Mutating a nanobody against a bacterial AbiEii/AbiGii toxin family nucleotidyl transferase

Target sequence: MTLNYSKHKAILLQMLKDIYSDPVLAINLGFKGGTAAMLFYDLNRNSVDLDFDLLDGTKGSEVFEKLQKITANYGKVTESRIKRFNLFNVISYATGEPKIKVEVNRRNFGSRYEMKTIFGISMLVMVPEDMFAHKLMAKFVKL

Starting nanobody (VHH) sequence: EVQLVESGGGLVQAGGSLRLSCVASGIIIINRLMAWYRQPPGNERDWVATIVERLIIYADSVKGRFTVSRDNAKNTLYLQMNSLEPEDTATYYCWDARNDIWGQGTLVTVSS

This is the structural model for those sequences.
Amino acid sequence: MTLNYSKHKAILLQMLKDIYSDPVLAINLGFKGGTAAMLFYDLNRNSVDLDFDLLDGTKGSEVFEKLQKITANYGKVTESRIKRFNLFNVISYATGEPKIKVEVNRRNFGSRYEMKTIFGISMLVMVPEDMFAHKLMAKFVKL
Amino acid sequence: EVQLVESGGGLVQAGGSLRLSCVASGIIIINRLMAWYRQPPGNERDWVATIVERLIIYADSVKGRFTVSRDNAKNTLYLQMNSLEPEDTATYYCWDARNDIWGQGTLVTVSS
Repeated sequence: MTLNYSKHKAILLQMLKDIYSDPVLAINLGFKGGTAAMLFYDLNRNSVDLDFDLLDGTKGSEVFEKLQKITANYGKVTESRIKRFNLFNVISYATGEPKIKVEVNRRNFGSRYEMKTIFGISMLVMVPEDMFAHKLMAKFVKL
Repeated sequence: EVQLVESGGGLVQAGGSLRLSCVASGIIIINRLMAWYRQPPGNERDWVATIVERLIIYADSVKGRFTVSRDNAKNTLYLQMNSLEPEDTATYYCWDARNDIWGQGTLVTVSS
């Protein structure tokens, strides 16, 4: 079954709007990963998930609960977990389409973020230098 | 406890209009991802439109002719169908993505 990128991308953008409209999420999440690279830096063609860094380690439970509530509007939640080093929700918004994983990294690597705006929504986005550095480190730390 | 009930189907001439309703009970549908699908006779169920928050997305075959709306006070999803064609003949279903619940459907027949 062929992914409908127009529909999937529209849903990801609406989810980002909901997330960054929440005052607690907006100041505690740094947007990163393939979808951030795709939307802001033209660096990735086929991202399907949302990835964030937790910017205040004490806010993990509150961020998880708010993300769980938001993602539940988008479909059936097939996984929902809060772990030591990450937390995530996985949702299915349509049969036959890829599920969306909304993941927050709870580890602090000292990454930098800057305010970016798309479609009237302001969000903290990892700077491209740091996204590139994380991608290189993942390749070198092969196990 | 969660139920979706479609209504408003019927026989209509080509070029005509029809408004379908999907009344939800057991859930509040505000902001939630809901969708319209249709199943033509002898065929598989086809996606028609999706609504979530204020985002509405349509299949290419209905874009410009069909409009989805949601009445939060009535907990009801609507499908306004204009410029109907015989190819629009199908049983129309509403779908609640969160609970994976379908209505029983309402038949729309578009005559030449």

The target is a bacterial nucleotidyl transferase of the AbiEii/AbiGii toxin family. Residues are numbered sequentially along each chain, so binder positions do not follow an antibody numbering scheme.

One part of the site is a helix near the target's N terminus. Binder framework residue Trp47 rests against target Lys7. From CDR2, Ile57 touches target Lys7 and Ala10, Leu55 covers Ala10, Ile11 and Gln14, and Glu53 lies against Gln14 and Asp18. Binder Arg54 is near target Lys17.

The other part comprises the target's helical Ala72, Asn73 and Tyr74, the strand residue Lys76, and the loop residues Tyr93 and Ala94. Binder Leu33 in CDR1 and Val52 in CDR2 both meet Tyr74. From CDR3, Trp95 contacts Tyr93 and Ala94, and Arg98 contacts Ala72. Main-chain hydrogen bonds join binder Leu33 to target Asn73 and binder Ala97 to target Lys76.

All structures and outcomes here come from computation, and none is measured in the laboratory. Each trial mutates the running best, initially the starting design, and is compared with it.

1. V52I/A97V gives a much poorer predicted binder. In the starting design, binder Val52 leans on target Tyr74, and Ala97 pairs its backbone with that of target Lys76. Both mutations add bulk, and the variant cannot be placed reliably on the target, so its new contacts are unknown. Crowding at either position is plausible, but the pair does not show which is responsible. The starting design remains the running best.

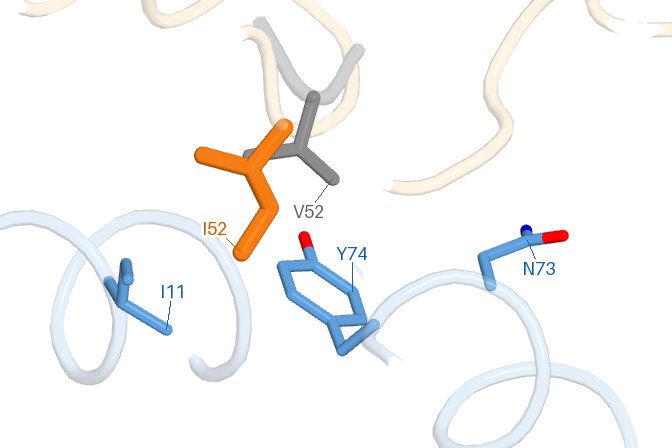
V52I overlaid on the earlier pose near target Ile11, Asn73 and Tyr74, with the old side chain in gray, the new one in orange and target residues in blue. The close-ups each come from a single predicted structure, whose polar contacts are dashed; the discussion ignores those that don't recur across predictions.

2. With E53N/W95L, predicted affinity falls sharply. Binder Glu53 sits against target Gln14 and Asp18, and asparagine would remove a negative charge beside that aspartate. Binder Trp95 spreads its indole over target Tyr93 and Ala94, a surface that the smaller leucine may cover poorly. No dependable model of the complex emerges, and any benefit from one mutation could be hidden by harm from the other. Neither is kept.

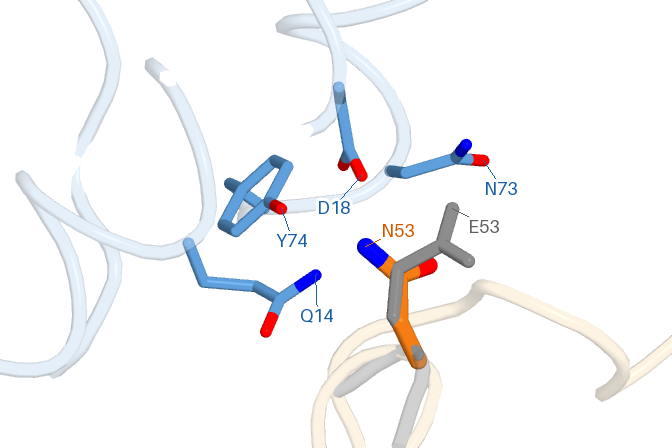
E53N superimposed on the earlier pose, with target Gln14, Asp18, Asn73 and Tyr74.

3. R32E/R98M is expected to hurt badly. Binder Arg32 in CDR1 only grazes target Asn73, while Arg98 rests on target Ala72. The pair reverses one positive charge and removes another, and the binding geometry becomes uncertain. The modest original contacts do not explain so large a loss, and both arginines stay.

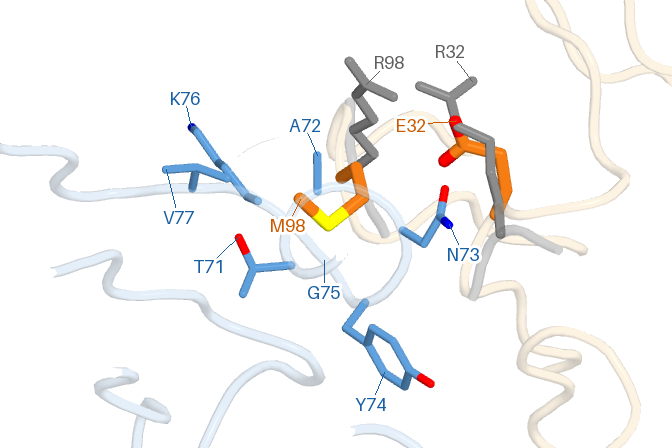
R32E/R98M placed on the earlier pose beside the target stretch from Thr71 to Val77.

4. I57L makes a better predicted binder. The old isoleucine and the new leucine both touch Lys7 and Ala10 of the target helix, so the contacts alone do not account for the gain. The two side chains are isomers, with leucine branching one carbon farther from the backbone, and any advantage may be a subtle matter of shape in this particular design. I57L is carried forward as the running best.

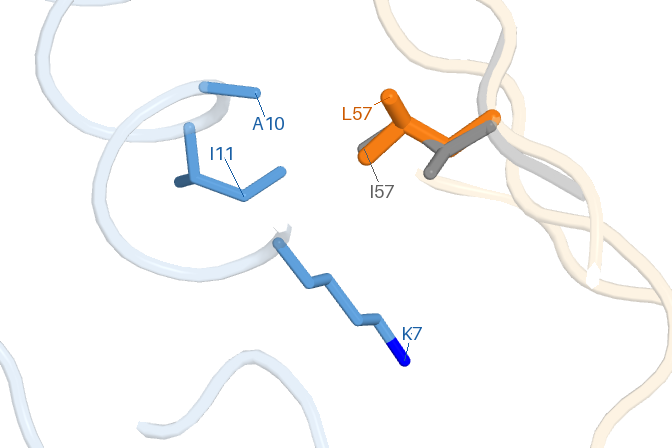
I57L beside target Lys7, Ala10 and Ile11.

5. The predicted effect of V52P is strongly negative. Binder Val52 contacts target Tyr74, whereas the proline variant has no trustworthy placement. Proline lacks a backbone amide hydrogen and restricts the main chain, so it may distort CDR2 as well as alter the contact with the tyrosine. This single mutation shows that position 52 is sensitive in its own right, and valine is retained.

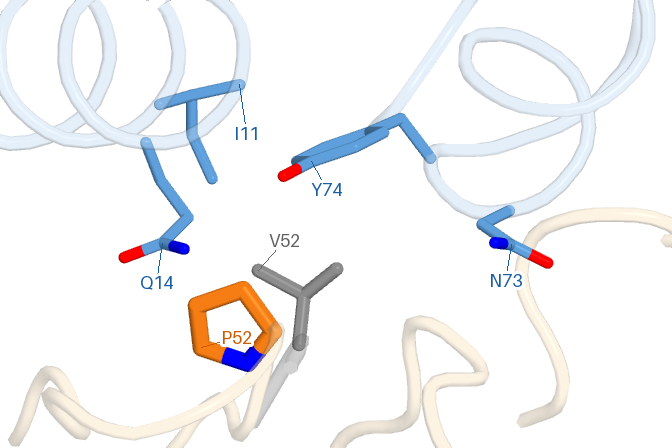
V52P overlaid on the earlier pose, with target Ile11, Gln14, Asn73 and Tyr74.

6. With E53S, predicted affinity rises substantially. Binder Glu53 presses against target Gln14 and Asp18, bringing two carboxylates close together. Serine stays in contact with Gln14 and forms hydrogen bonds to both residues. The likely explanation is that a small, neutral hydroxyl replaces charge repulsion with favorable polar contacts. The gain comes even though the model loses the backbone hydrogen bond between binder Ala97 and target Lys76. The running best now carries E53S/I57L.

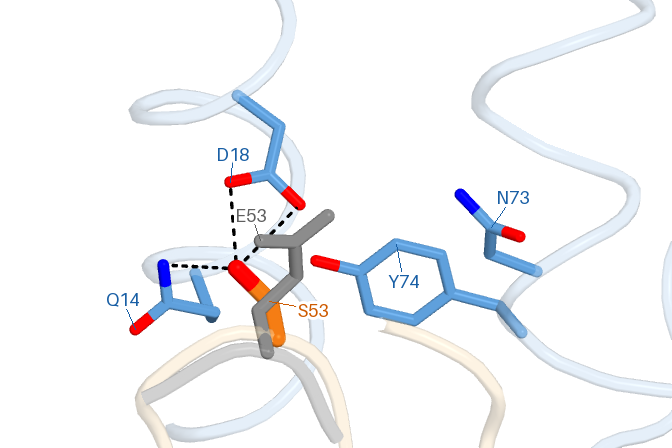
E53S among target Gln14, Asp18, Asn73 and Tyr74.

7. S53K yields a poorer predicted binder. Lysine reaches target Asp18 and forms a salt bridge, but it gives up the serine's hydrogen bonds and its contact with Gln14. Elsewhere, binder Trp95 gains a contact with target Thr95, binder Ala97 recovers its bond to Lys76, and binder Leu33 loses a contact that it makes with target Tyr93 in the running best. An opposite charge next to Asp18 is apparently not enough to repay what is lost. Ser53 stays.

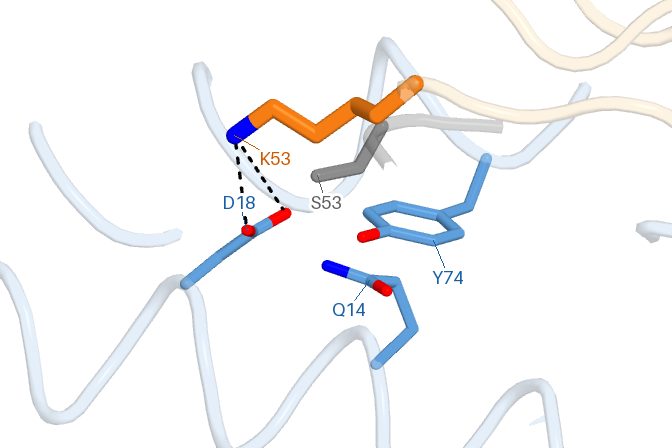
S53K with target Gln14, Asp18 and Tyr74.

8. L33M/R54Y leaves predicted affinity about the same. Methionine at binder position 33 preserves leucine's backbone bond to target Asn73 and its contacts with Tyr74 and Tyr93, and it also reaches Ile11. Tyrosine at position 54, like arginine, only brushes target Gln14. Meanwhile binder Trp95 loses touch with target Tyr93. The gains and losses may offset each other, and the pair is not adopted.

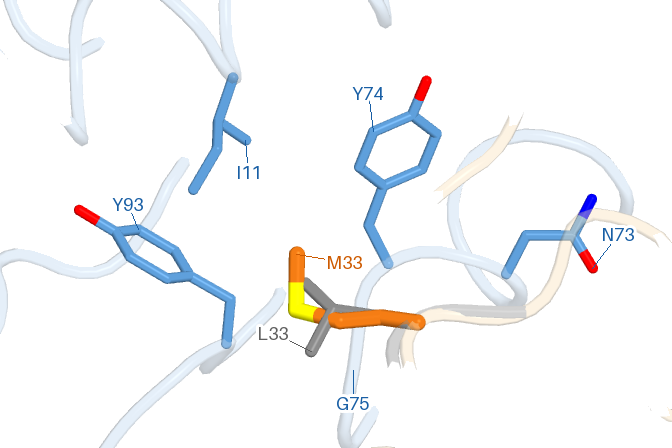
L33M surrounded by target Ile11, Asn73, Tyr74, Gly75 and Tyr93.

9. L55F is predicted to be very harmful. Binder Leu55 fits against Ala10, Ile11 and Gln14, which lie on neighboring turns of the target helix. With phenylalanine, the complex cannot be modelled with confidence. Both residues are hydrophobic, so the difficulty is probably one of shape: a larger, flat ring may not fit where the branched leucine does. The running best keeps Leu55.

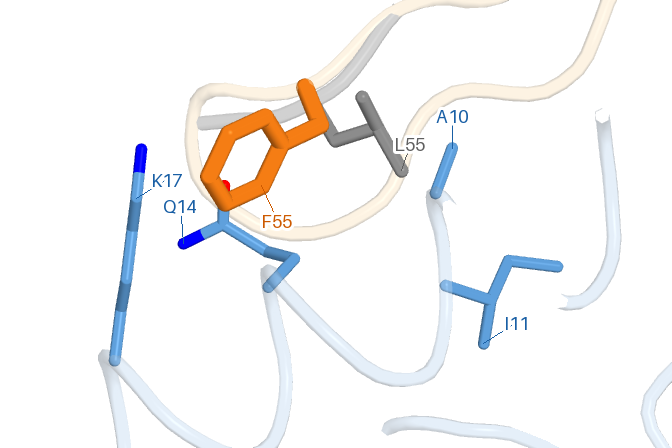
L55F superimposed on the earlier pose next to target Ala10, Ile11, Gln14 and Lys17.

10. S53R is predicted to be harmless, with no clear gain. Arginine trades the serine's hydrogen bonds for a salt bridge to target Asp18 while still lying against Gln14. Elsewhere, binder Tyr37 gains hydrogen bonds to target Thr95, which binder Trp95 now touches too. Taken with the glutamate and lysine results, this suggests that position 53 does best when it both contacts Gln14 and complements Asp18, although the distant changes may also contribute. Serine remains in the running best.

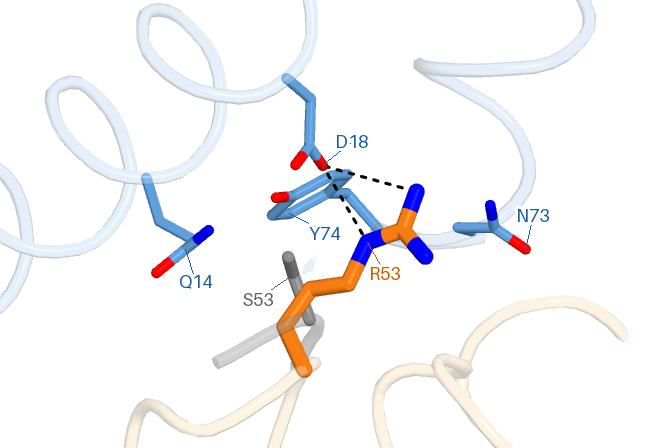
S53R near target Gln14, Asp18, Asn73 and Tyr74.

11. V52D/W95V is a far poorer predicted binder. In the running best, Val52 meets target Tyr74 and Trp95 meets target Tyr93 and Ala94. Aspartate would bring a charge to the first of these nonpolar contacts, and valine would greatly shrink the second. Either could be costly, but the variant gives no reliable structure and the two effects cannot be separated. Both mutations are dropped.

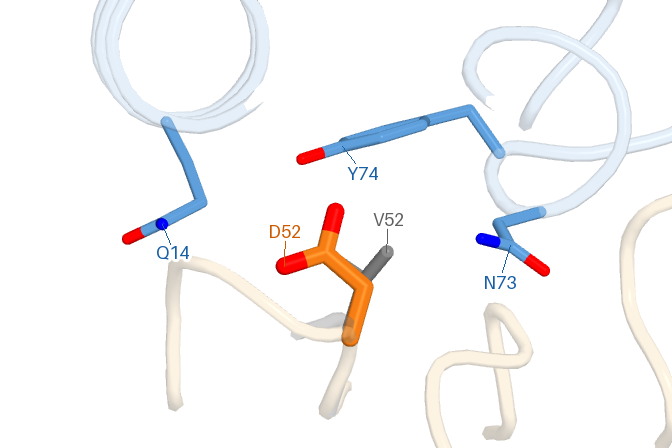
V52D placed on the earlier pose, with target Gln14, Asn73 and Tyr74.

12. With V52A/L57E, predicted affinity falls steeply. Alanine offers target Tyr74 less surface than binder Val52 does. Glutamate replaces the leucine that rests on target Lys7 and Ala10. It could in principle pair with the lysine, but much of a lysine side chain is hydrocarbon and can suit a nonpolar neighbor. The variant's position on the target is uncertain, so no such pairing can be established and neither mutation can be singled out. The running best is unchanged.

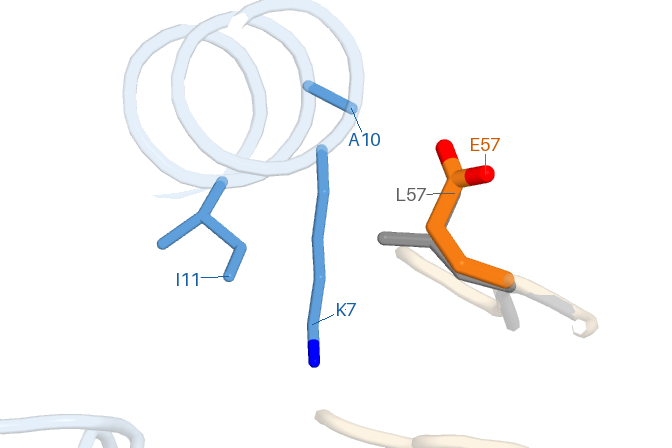
L57E overlaid on the earlier pose beside target Lys7, Ala10 and Ile11.

13. W95I is expected to hurt severely. Binder Trp95 lies against the target loop at Tyr93 and Ala94, and with isoleucine there is no convincing bound arrangement. Here the tryptophan is replaced alone, so the loss can be assigned to this position. The site seems to need a broad aromatic surface, which also fits the paired leucine and valine mutations of trials 2 and 11. Trp95 is retained.

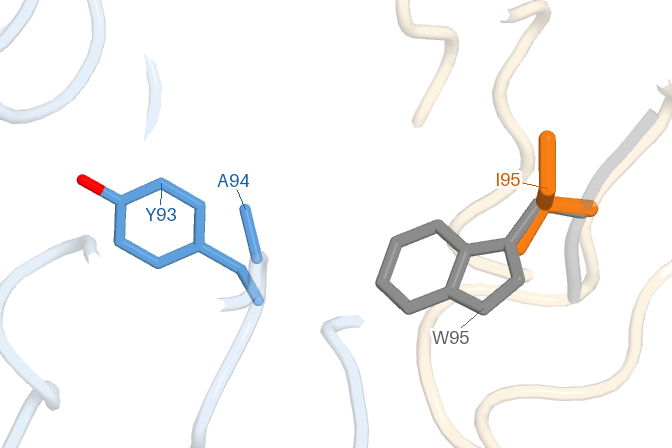
W95I superimposed on the earlier pose, with target Tyr93 and Ala94.

14. The predicted effect of L57I is roughly neutral. This restores the binder's starting residue, which now touches target Lys7 but lacks leucine's contact with Ala10. The forward mutation is predicted to help in trial 4, yet reversing it with Ser53 present has no clear cost. The contacts do not explain this asymmetry, and the preference for leucine is best regarded as weak or dependent on context. Leu57 stays.

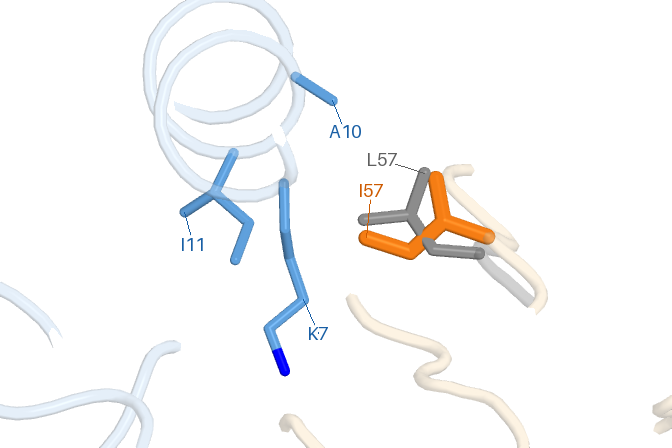
L57I next to target Lys7, Ala10 and Ile11.

15. R54D/D100E is predicted to be helpful. Binder Asp100 in CDR3 has no consistent contact with the target, whereas glutamate, one methylene longer, lies against target Lys76 and forms a salt bridge with it. At binder position 54, arginine skims target Gln14, and aspartate skims both Gln14 and Lys17, where a negative charge may be more suitable. Binder Ala97 also regains its backbone bond to Lys76, while Leu33 loses contact with target Tyr93. The salt bridge is an attractive explanation, but neither mutation is tested alone. Both enter the running best.

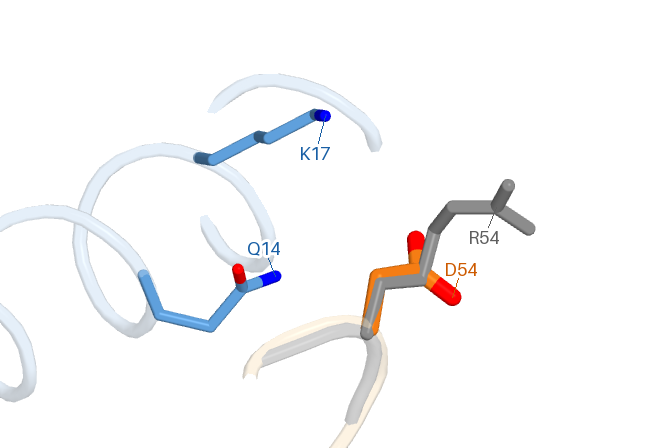
R54D with target Gln14 and Lys17.

16. Y58D makes little difference to predicted affinity. Neither tyrosine nor aspartate at this CDR2 position maintains a contact with the target, although the adjacent binder Leu57 does. Lying outside the interface probably lets position 58 absorb a large change in size and charge. The mutation is not carried forward.

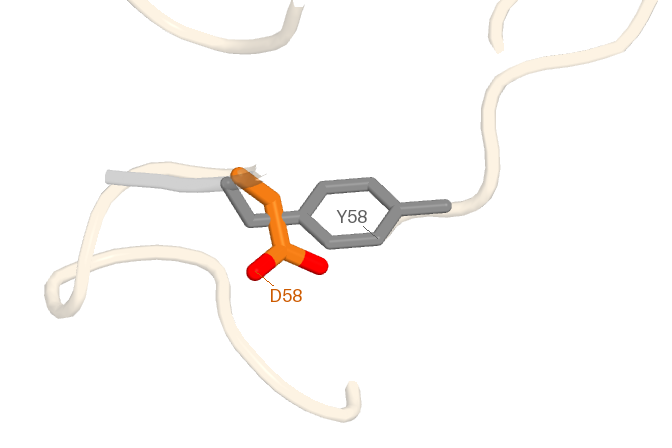
Y58D on the binder, with no target residue close enough to be drawn.

17. A97G/N99T is expected neither to help nor to hurt. Glycine at binder position 97 keeps the hydrogen bond to target Lys76, which uses only main-chain atoms. Position 99 has no persistent target contact as either asparagine or threonine. Binder Leu33 picks up target Tyr93 while Trp95 lets go of target Ala94. The running best stays as it is.

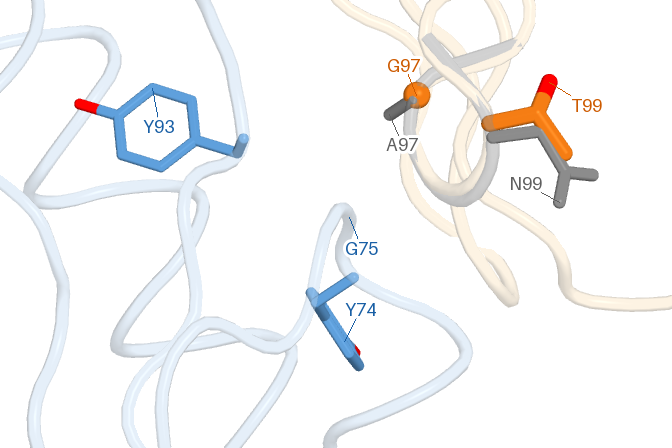
A97G/N99T with target Tyr74, Gly75 and Tyr93.

18. With I30K/A97G, predicted affinity is essentially unchanged. Binder position 30 in CDR1 makes only glancing contact with target Asn73, whether it is isoleucine or lysine. Gly97 again holds the backbone bond to target Lys76, and binder Leu33 again gains target Tyr93. Together with trial 17, this suggests that the methyl group of Ala97 is dispensable. Neither mutation is adopted.

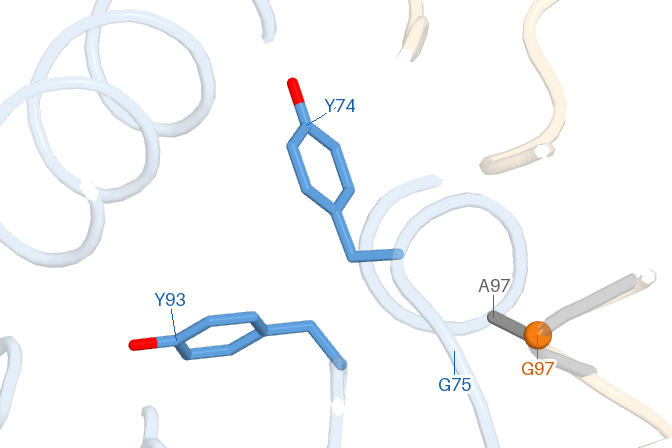
A97G near target Tyr74, Gly75 and Tyr93.

The best design overall is the one from trial 15, carrying E53S/R54D/I57L/D100E. It is a far better predicted binder than the starting nanobody, and its interface is modelled with confidence.

Final sequence: EVQLVESGGGLVQAGGSLRLSCVASGIIIINRLMAWYRQPPGNERDWVATIVSDLILYADSVKGRFTVSRDNAKNTLYLQMNSLEPEDTATYYCWDARNEIWGQGTLVTVSS

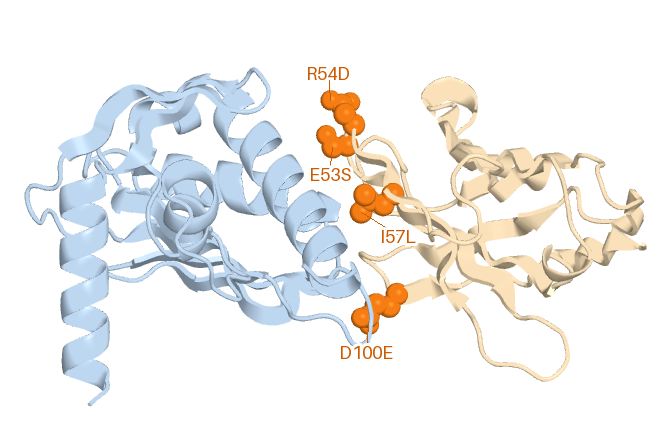
The whole final complex, with the target in pale blue, the binder in pale orange and the side chains that differ from the start as orange spheres.

Against this target, the predictions favor a set of closely fitted nonpolar contacts. Binder Trp95 supplies a large aromatic surface for target Tyr93 and Ala94, Val52 a compact side chain for Tyr74, and Leu55 an aliphatic fit to Ala10, Ile11 and Gln14. Leucine or isoleucine at binder position 57 joins Trp47 against target Lys7. Binder positions 33 and 97 provide backbone hydrogen bonds to target Asn73 and Lys76, and in paired mutations they appear to tolerate methionine and glycine respectively. Binder Arg98 rests on target Gly75 in the final model.

Around these contacts, the predictions favor polar residues matched to their neighbors. At binder position 53, serine or arginine engages both Gln14 and Asp18 of the target, while lysine does less well and glutamate much less well. Binder Asp54 and Glu100 are favored as a pair, near target Lys17 and Lys76 respectively. Binder positions 30, 58 and 99 seem permissive for the substitutions tried.

The predictions argue directly against proline at binder position 52, phenylalanine at 55 and isoleucine at 95. Evidence from paired mutations also counsels against other replacements of Val52 or Trp95, valine at 97, glutamate at 57, and replacing Arg32 and Arg98 together.